Mutations in a nanobody directed at a MoaD/ThiS family protein

The starting design is a 125-residue nanobody (VHH) whose position on the target, a MoaD/ThiS family protein from Eubacteriales, cannot be modelled with confidence. All structures and binding outcomes here are predictions, with no experimental affinity data behind them.

Target sequence: MALIRFLAPFNKITKVDSLQLDVKSIREMAGELVNIFGKEMDVILNKEGELSPGIVILVNRRNAHTLKGADTVLQEDSEVIIVPYIYGG

Starting design: QVQLVESGGGSVQAGGSLRLSCAASGRTEDIKAPAWFRQAPGKERENVAVISLDGRMIYYAESVKGRFTISRDNAKNTVYLQMNSLKPEDTAVYYCAASTDVKGRPYNTDAYNYWGQGTQVTVSS

Predicted starting complex, target first:
Amino acid sequence: MALIRFLAPFNKITKVDSLQLDVKSIREMAGELVNIFGKEMDVILNKEGELSPGIVILVNRRNAHTLKGADTVLQEDSEVIIVPYIYGG
Amino acid sequence: QVQLVESGGGSVQAGGSLRLSCAASGRTEDIKAPAWFRQAPGKERENVAVISLDGRMIYYAESVKGRFTISRDNAKNTVYLQMNSLKPEDTAVYYCAASTDVKGRPYNTDAYNYWGQGTQVTVSS
């Protein structure tokens, strides 16, 4: 299962710092997070189904935007870190 | 219409292990995310672990990560909690819980509308 970690402010939405998911892509992960935590997590993908530019997702310490974006493949023991891109307060 | 029955509680020394079981019966097709909670004397009931019925999501409370393992038996509608490296702070009544509606956070008691009777776990120092 992939380990999904939430940094602030996402951990304020989920009220947990991490959970494990059996998902094969960032797109699948985004769908499951909405299923689990509701519409507040509907910020990971944009309206076109691509990675939101306001989100940094690290897959094994690499930015998913430099990989295949939402179609980035997750392995069984992948570590995914969800970090909001917040520029300015 | 869902009945949950816990078993496996008891008394152990610190560092010991216990395995809890939760058997579900009735309209188990309505269950979405079975979970374990616990309540120590004088404290609020808190989530310990959650597993989805398809096994694709697992969550652990920070206080039990690396020591407790939640699992399920595909054939028996049974959820287990393997508790290793037990500490006196783990002393509590442990409850099995189930939800028929995945509204809100799966670690909040409000998300669950079916509860077992609880099983006592006591860890001596």
């Amino acid at each position: 299962m992939a380990l999904i970690r939430f940094l602030a402010p996402f951990n304020k939405i989920t009220k947990v710092d991490s959970l494990q998911l059996d998902v094969k892509s960032i797109r699948e992960m985004a769908g499951e997070l909405v299923n689990i935590f509701g519409k507040e997590m509907d910020v990971i993908l944009n309206k076109e189904g691509e990675l939101s530019p306001g989100i940094v997702i690290l897959v094994n310490r690499r930015n998913a935007h430099t990989l295949k974006g939402a179609d980035t493949v997750l392995q069984e023991d992948s570590e995914v870190i969800i970090v909001p891109y917040i520029y300015g307060g | 219409q869902v009945q949950l029955v816990e078993s496996g509680g008891g008394s152990v020394q610190a560092g010991g292990s216990l395995r809890l079981s939760c058997a579900a019966s009735g309209r188990t097709e309505d269950i979405k995310a079975p979970a374990w909670f616990r309540q120590a004397p004088g404290k609020e009931r808190e989530n310990v672990a959650v597993i989805s019925l398809d096994g694709r999501m697992i969550y652990y409370a920070e206080s039990v990560k690396g020591r407790f393992t939640i699992s399920r038996d595909n054939a028996k509608n049974t959820v287990y909690l393997q508790m290793n490296s037990l500490k006196p702070e783990d002393t509590a009544v442990y409850y099995c819980a189930a939800s028929t509606d995945v509204k809100g956070r799966p670690y909040n008691t409000d998300a669950y509308n079916y509860w077992g009777q609880g099983t006592q776990v006591t860890v001596s120092s």

Residues are numbered sequentially along each chain, without an antibody numbering scheme. Every mutation is in the binder and is made on the incumbent, the best design so far.

Design 1. G55Q and I58W enlarge two CDR2 residues, neither of which has assignable contacts in the starting design. Predicted binding after these mutations is worse than that of the incumbent. The complex remains poorly defined, so the contacts offer no explanation, and both are dropped.

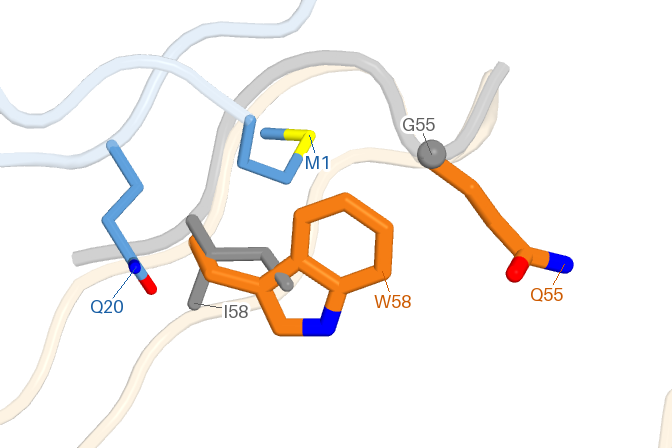
G55Q and I58W with target Met1 and Gln20; in the close-ups, old side chains are gray, new ones orange and target residues blue. The close-ups each come from a single predicted structure, whose polar contacts are dashed; the discussion ignores those that don't recur across predictions.

Design 2. R56H and Y59A replace an arginine and a tyrosine in CDR2, again with no known partners. Should they be made, recognition of the target is expected to deteriorate. No reliable placement emerges to show whether the lost charge or the lost tyrosine ring matters, and the starting design stays.

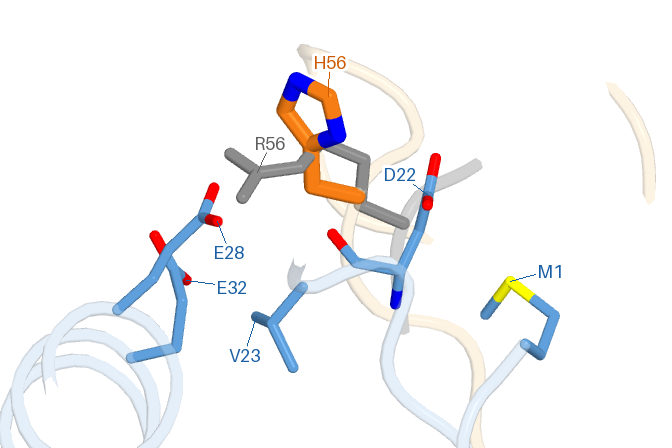
R56H with target Asp22, Glu28 and Glu32.

Design 3. R56K and I58Y exchange one cation for another and an aliphatic side chain for an aromatic one, at positions whose contacts are still undefined. Applied to this binder, the pair is predicted to be detrimental to binding. The placement stays uncertain and the cause unknown; neither mutation is kept.

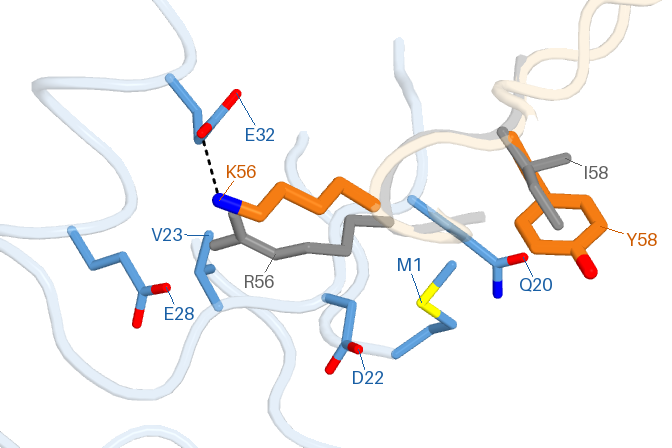
R56K and I58Y with target Met1, Gln20, Asp22 and Glu28.

Design 4. Y59F removes a hydroxyl in CDR2 and G104N adds a side chain in CDR3, where neither original residue has an established partner. The resulting design is predicted to be a tighter binder than the incumbent. A defined complex now appears, with Phe59 against target Val16 and Asn104 against target Phe37. Covering these nonpolar residues may help seat the binder, though the two contributions cannot be separated. This design becomes the incumbent.

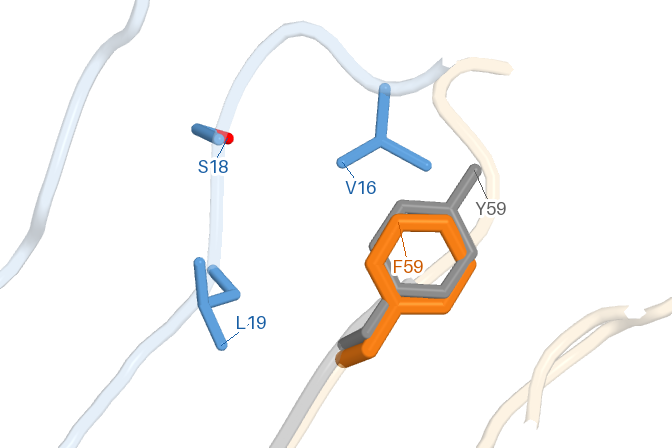
Y59F with target Val16, Ser18 and Leu19.

Design 5. R105G and Y107F both lie in CDR3. Arg105 hydrogen-bonds to the backbone of target Ile13 and Phe37, makes a backbone-to-backbone bond with Ile36 and forms a salt bridge with Glu40. Tyr107 bonds to the backbone of target Thr14 and rests against Lys15, Val16 and Phe37. If we introduce both mutations, the model gives tighter binding. Gly105 has no lasting contact, Phe107 retains target Val16 and Phe37, and binder Glu62 no longer lies close to the like-charged target Asp17. Relief of that repulsion, or a more adaptable loop, may outweigh the lost polar bonds. Both are carried forward.

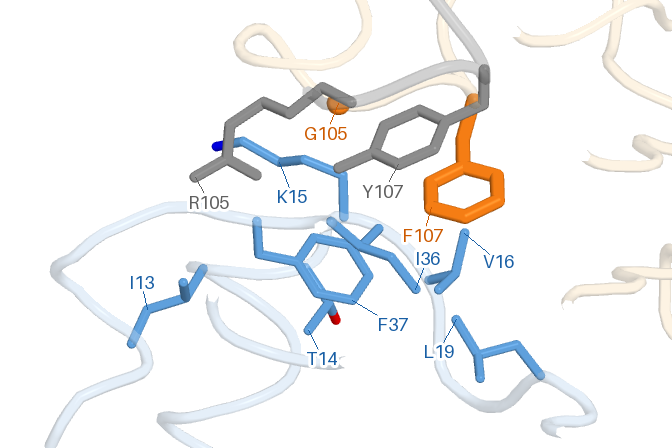
R105G and Y107F with target Ile13, Thr14, Val16 and Phe37.

Design 6. F59Y restores the hydroxyl on the ring that meets target Val16, and P106L replaces a CDR3 proline lying against target Ile36. Relative to the incumbent, the pair seems to leave predicted complex formation about unaffected. Tyr59 keeps the Val16 contact, while Leu106 only grazes Ile36. Either ring apparently serves at position 59, and the incumbent stands.

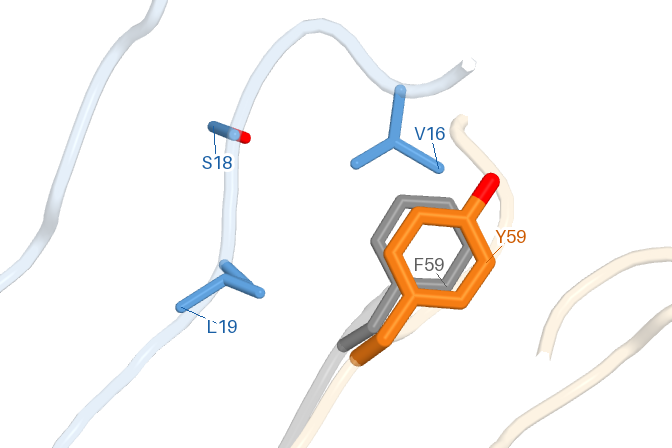
F59Y with target Val16, Ser18 and Leu19.

Design 7. R56Y and F59M alter CDR2. Arg56 lies against target Asp22, bonds to its backbone through both main chain and side chain, and forms a salt bridge with target Glu28; Phe59 covers target Val16. Predicted binding after these mutations is far worse than that of the incumbent. The binder can no longer be placed reliably. Tyrosine cannot supply the charge that complements this acidic patch, a plausible cause, although losing the ring at 59 may contribute. Both are discarded.

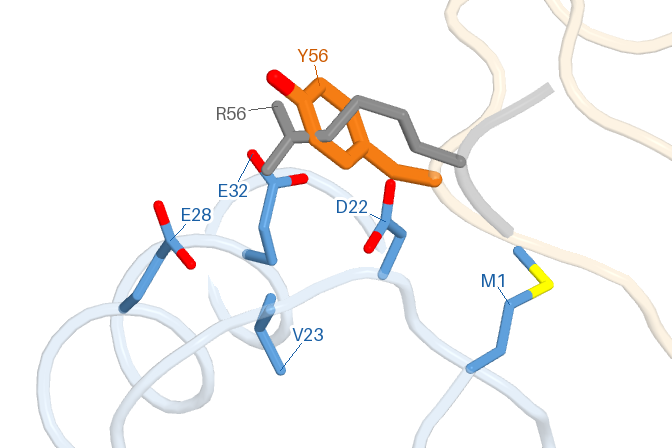
R56Y with target Asp22, Glu28 and Glu32.

Design 8. M57K replaces the CDR2 methionine that nestles among target Leu19, Leu21 and Ile36, and F107Y adds a hydroxyl to the ring touching target Val16 and Phe37. Should both be made, recognition is expected to deteriorate sharply. The defined complex disappears, and the pair is rejected. Since Tyr107 was compatible with docking in design 4, the likelier cause is a lysine charge placed among hydrophobic side chains.

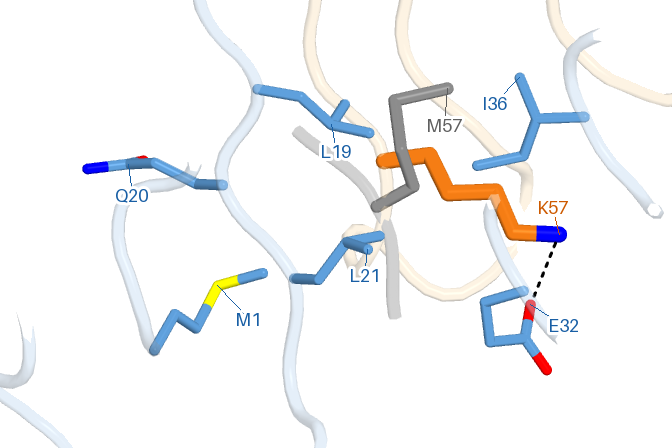
M57K with target Leu19, Leu21 and Ile36.

Design 9. M57T and I58D change neighboring residues. Met57 occupies the target's Leu19, Leu21 and Ile36 patch, while Ile58 leans on target Met1 and shares a backbone hydrogen bond with target Gln20. Applied to this binder, the mutations are predicted to be highly detrimental to binding. No dependable arrangement remains, probably because short polar side chains cover these nonpolar surfaces poorly. The incumbent is retained.

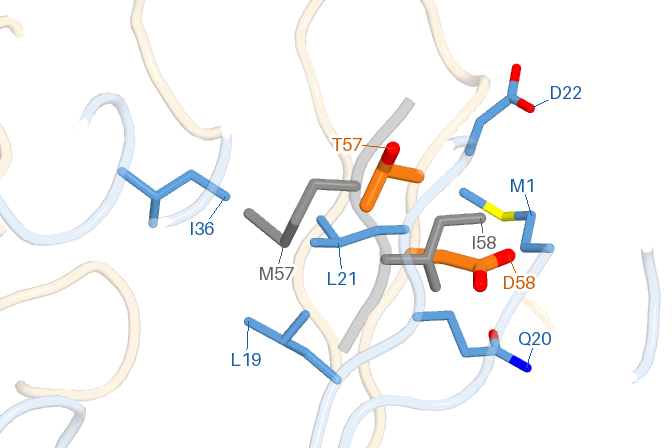
M57T and I58D, laid onto the earlier design's pose, with target Met1, Leu19, Leu21 and Ile36.

Design 10. G55F enlarges a glycine that just brushes target Met1, and R56T shortens the residue engaging target Asp22 and Glu28. The resulting design is predicted to be a looser binder than the incumbent. Phe55 reaches target Asn35 and Ile36. Thr56 still touches Asp22 and keeps the main-chain bond, but the side-chain bond and salt bridge are gone. The added packing apparently fails to make up for them, and neither mutation is kept.

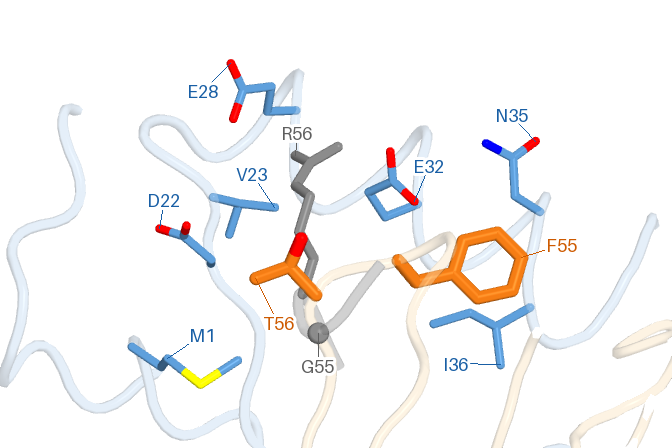
G55F and R56T with target Asp22, Glu28, Asn35 and Ile36.

Design 11. M57I and P106V put branched hydrophobic residues in place of Met57, which touches target Leu19, Leu21 and Ile36, and Pro106, which also meets Ile36. If we introduce them, the model gives much looser binding. The docking becomes uncertain, and both are dropped. Position 106 accepted leucine in design 6, which suggests that the trouble lies at 57, where isoleucine may lack methionine's reach and flexibility. An effect of valine on CDR3 is not excluded.

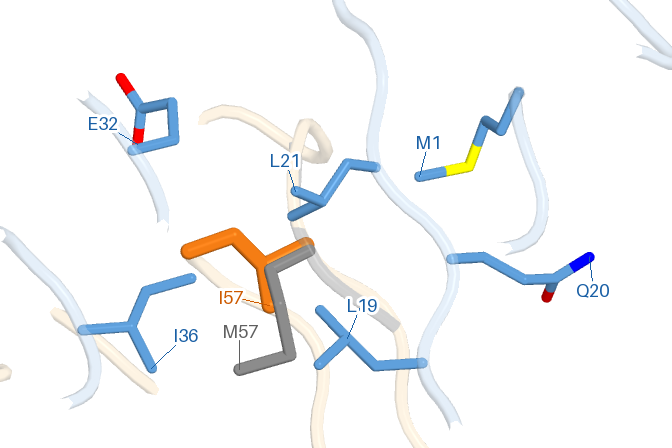
M57I with target Leu19, Leu21 and Ile36.

Design 12. M57V and I58V shorten the side chains facing the target's leucine patch and Met1, respectively, while keeping them nonpolar. Relative to the incumbent, they seem to strongly disfavor predicted complex formation. The model again finds no settled position for the binder. Hydrophobic character alone appears insufficient without the length to reach the target, and the incumbent stays.

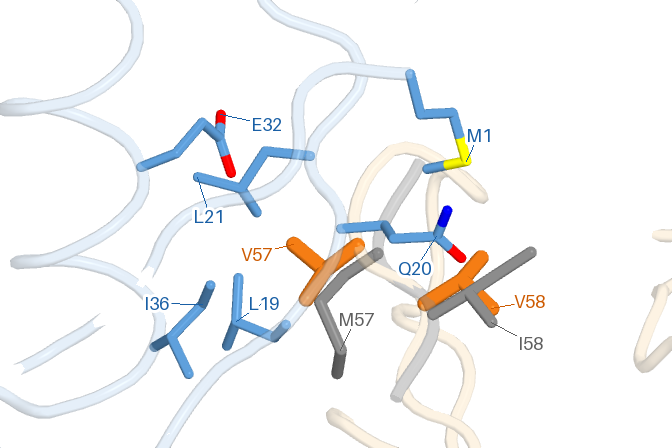
M57V and I58V with target Met1, Leu19, Leu21 and Ile36.

Design 13. R56K and I58W replace the arginine bound to target Asp22 and Glu28 and the isoleucine beside target Met1 and Gln20. Predicted binding after these mutations is far worse than that of the incumbent. No contacts can be assigned with confidence. Lysine keeps the charge but lacks arginine's broad hydrogen-bonding group, and tryptophan may crowd the backbone pairing; either could be responsible. Neither is retained.

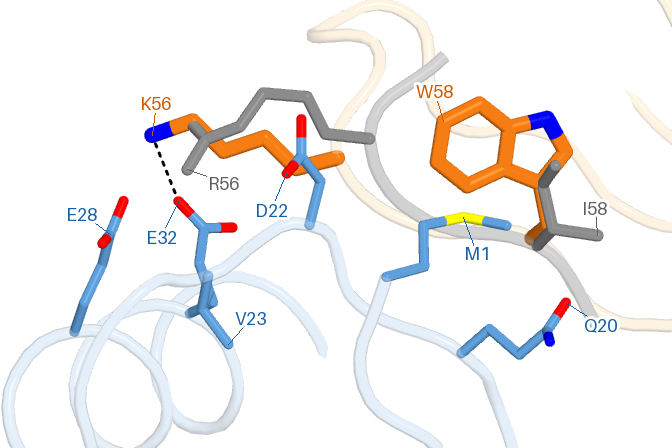
R56K and I58W with target Met1, Gln20, Asp22 and Glu28.

Design 14. V102I and N108D alter CDR3 residues that lightly touch target Ile36 and Lys15, respectively. Should they be made, recognition is expected to continue essentially unaltered. Both contacts stay marginal, with no salt bridge from Asp108 to Lys15, and binder Lys65 comes near the like-charged target Arg5. The mutated positions seem too peripheral for such modest changes to matter, and the incumbent stands.

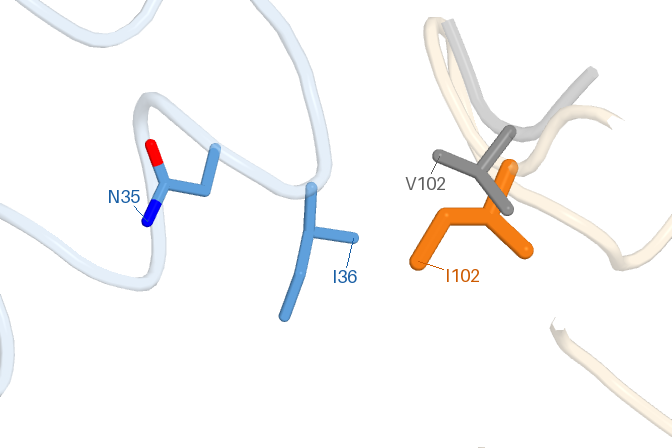
V102I with target Asn35 and Ile36.

Design 15. F107A removes the ring resting on target Val16 and Phe37, and N113D changes a CDR3 residue with no persistent target contact. Applied to this binder, the pair is predicted to be beneficial for binding. Ala107 only skims Val16, Asp113 stays off the target, and binder Lys103 now lies against Phe37. Like charges also approach, binder Asp54 to target Glu32 and binder Lys65 to target Arg5. The contacts do not readily explain the gain, though a smaller residue at 107 may let the loop resettle. This design becomes the incumbent.

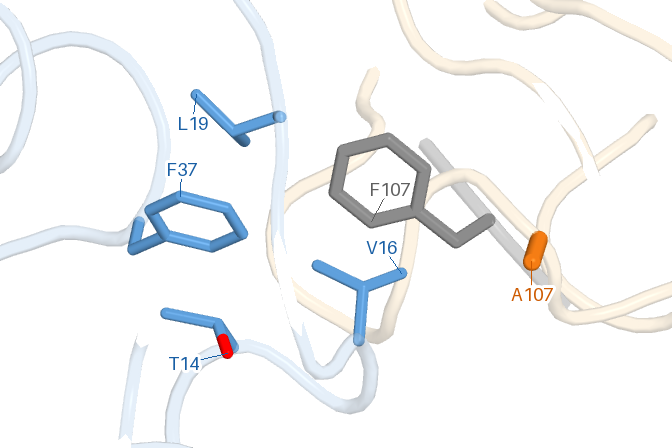
F107A with target Thr14, Val16, Leu19 and Phe37.

Design 16. P34T changes a CDR1 residue that does not steadily touch the target, and K103S shortens the CDR3 residue against target Phe37. The resulting design is predicted to be a much tighter binder than the incumbent. Thr34 remains outside the interface and Ser103 keeps the Phe37 contact, so the contacts leave the gain unexplained. Removing a charge beside an aromatic surface could help, as could freeing the backbone at 34. Both are carried forward.

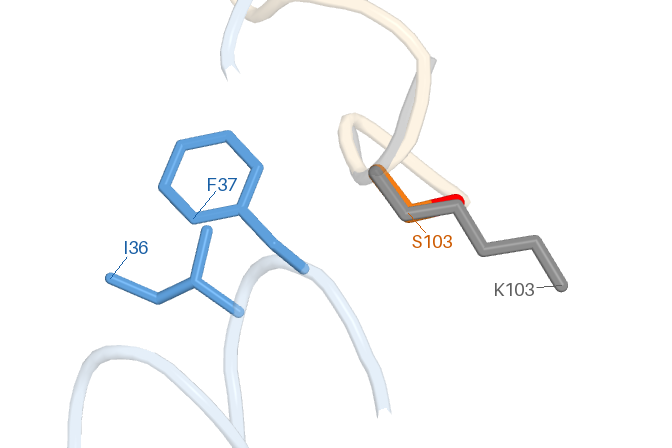
K103S with target Ile36 and Phe37.

Design 17. I58S replaces the isoleucine that touches target Met1 and pairs with the Gln20 backbone, while N104Y enlarges a residue now only grazing target Lys15. If we introduce both, the model gives much looser binding. Ser58 keeps the backbone pairing and adds a hydrogen bond to Gln20, but loses Met1. Tyr104 still makes little contact, and binder Val102 settles against target Ile36 as Ser103 leaves Phe37. The new interactions apparently cannot replace the lost packing, and the pair is rejected.

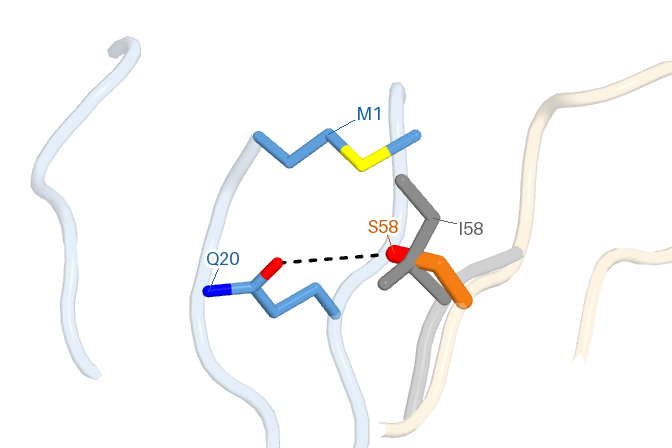
I58S with target Met1 and Gln20.

Design 18. R56Y and I58S change Arg56, which now forms salt bridges with both target Glu28 and Glu32 besides holding Asp22, and Ile58, which meets target Met1 and Gln20. Relative to the incumbent, they seem to strongly disfavor predicted complex formation. The binder loses its defined position. It kept one with Ser58 in design 17, so removing the arginine probably adds to the damage. Neither is kept.

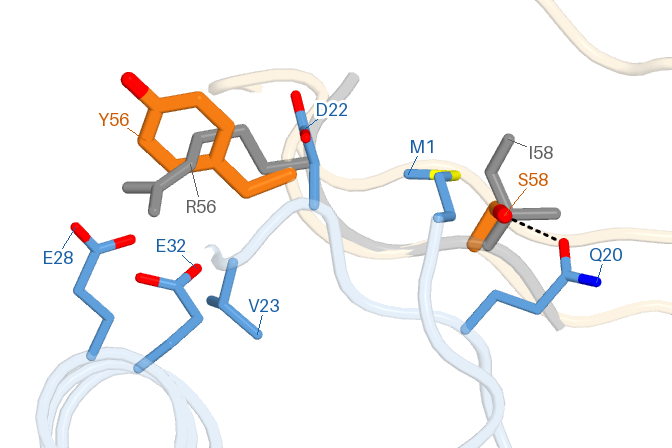
R56Y and I58S with target Met1, Gln20, Asp22, Glu28 and Glu32.

Design 19. R56K substitutes the arginine engaging target Asp22, Glu28 and Glu32, and V102L lengthens a residue in faint contact with target Ile36 and Phe37. Predicted binding after these mutations is worse than that of the incumbent. Lys56 touches Asp22 and Glu32 and retains the main-chain bond, but makes neither the salt bridges nor the side-chain bond. Leu102 rests against Ile36, while binder Ser103 loses Phe37. Positive charge alone seems not to reproduce arginine's role, although the CDR3 shift may share responsibility. The incumbent is retained.

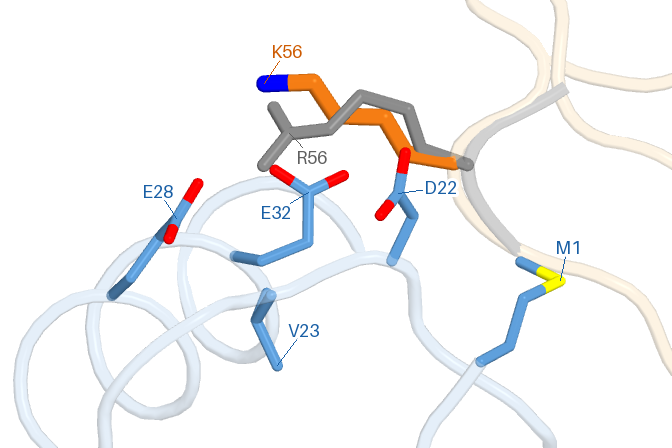
R56K with target Asp22, Glu28 and Glu32.

The best design overall is design 16, which carries P34T, Y59F, K103S, G104N, R105G, Y107A and N113D. It is predicted to bind far better than the starting design, through a confidently modelled interface.

Final design: QVQLVESGGGSVQAGGSLRLSCAASGRTEDIKATAWFRQAPGKERENVAVISLDGRMIFYAESVKGRFTISRDNAKNTVYLQMNSLKPEDTAVYYCAASTDVSNGPANTDAYDYWGQGTQVTVSS

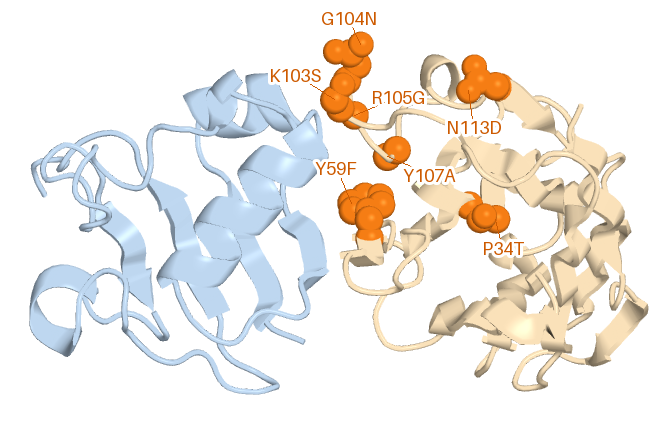
The final complex, with the target pale blue, the binder pale orange and the side chains that differ from the start as orange spheres.

The predictions favor a binder that lays CDR2 along the target strand from Ser18 to Leu21 and the loop that follows, with backbone bonds to Gln20 and Asp22. They favor arginine at binder position 56 for the target's Asp22, Glu28 and Glu32; long, flexible methionine at 57 for Leu19, Leu21 and Ile36; isoleucine at 58 for Met1; and an aromatic ring at 59 for Val16 and Leu19. From the framework, Tyr60 lies against target Gln20 and Lys65 hydrogen-bonds to target Ser18. In CDR3, compact residues are favored, with Ser103 and Pro106 covering target Phe37, Pro106 also reaching Val16, and glycine and alanine at 105 and 107.

Because mutations come in pairs, these individual preferences are inferences. The predictions argue against replacing Arg56, even with lysine, against charged, polar or β-branched residues at 57, and against shrinking Ile58 or making it aromatic. They also disfavor gaining a peripheral contact at the expense of this CDR2 core.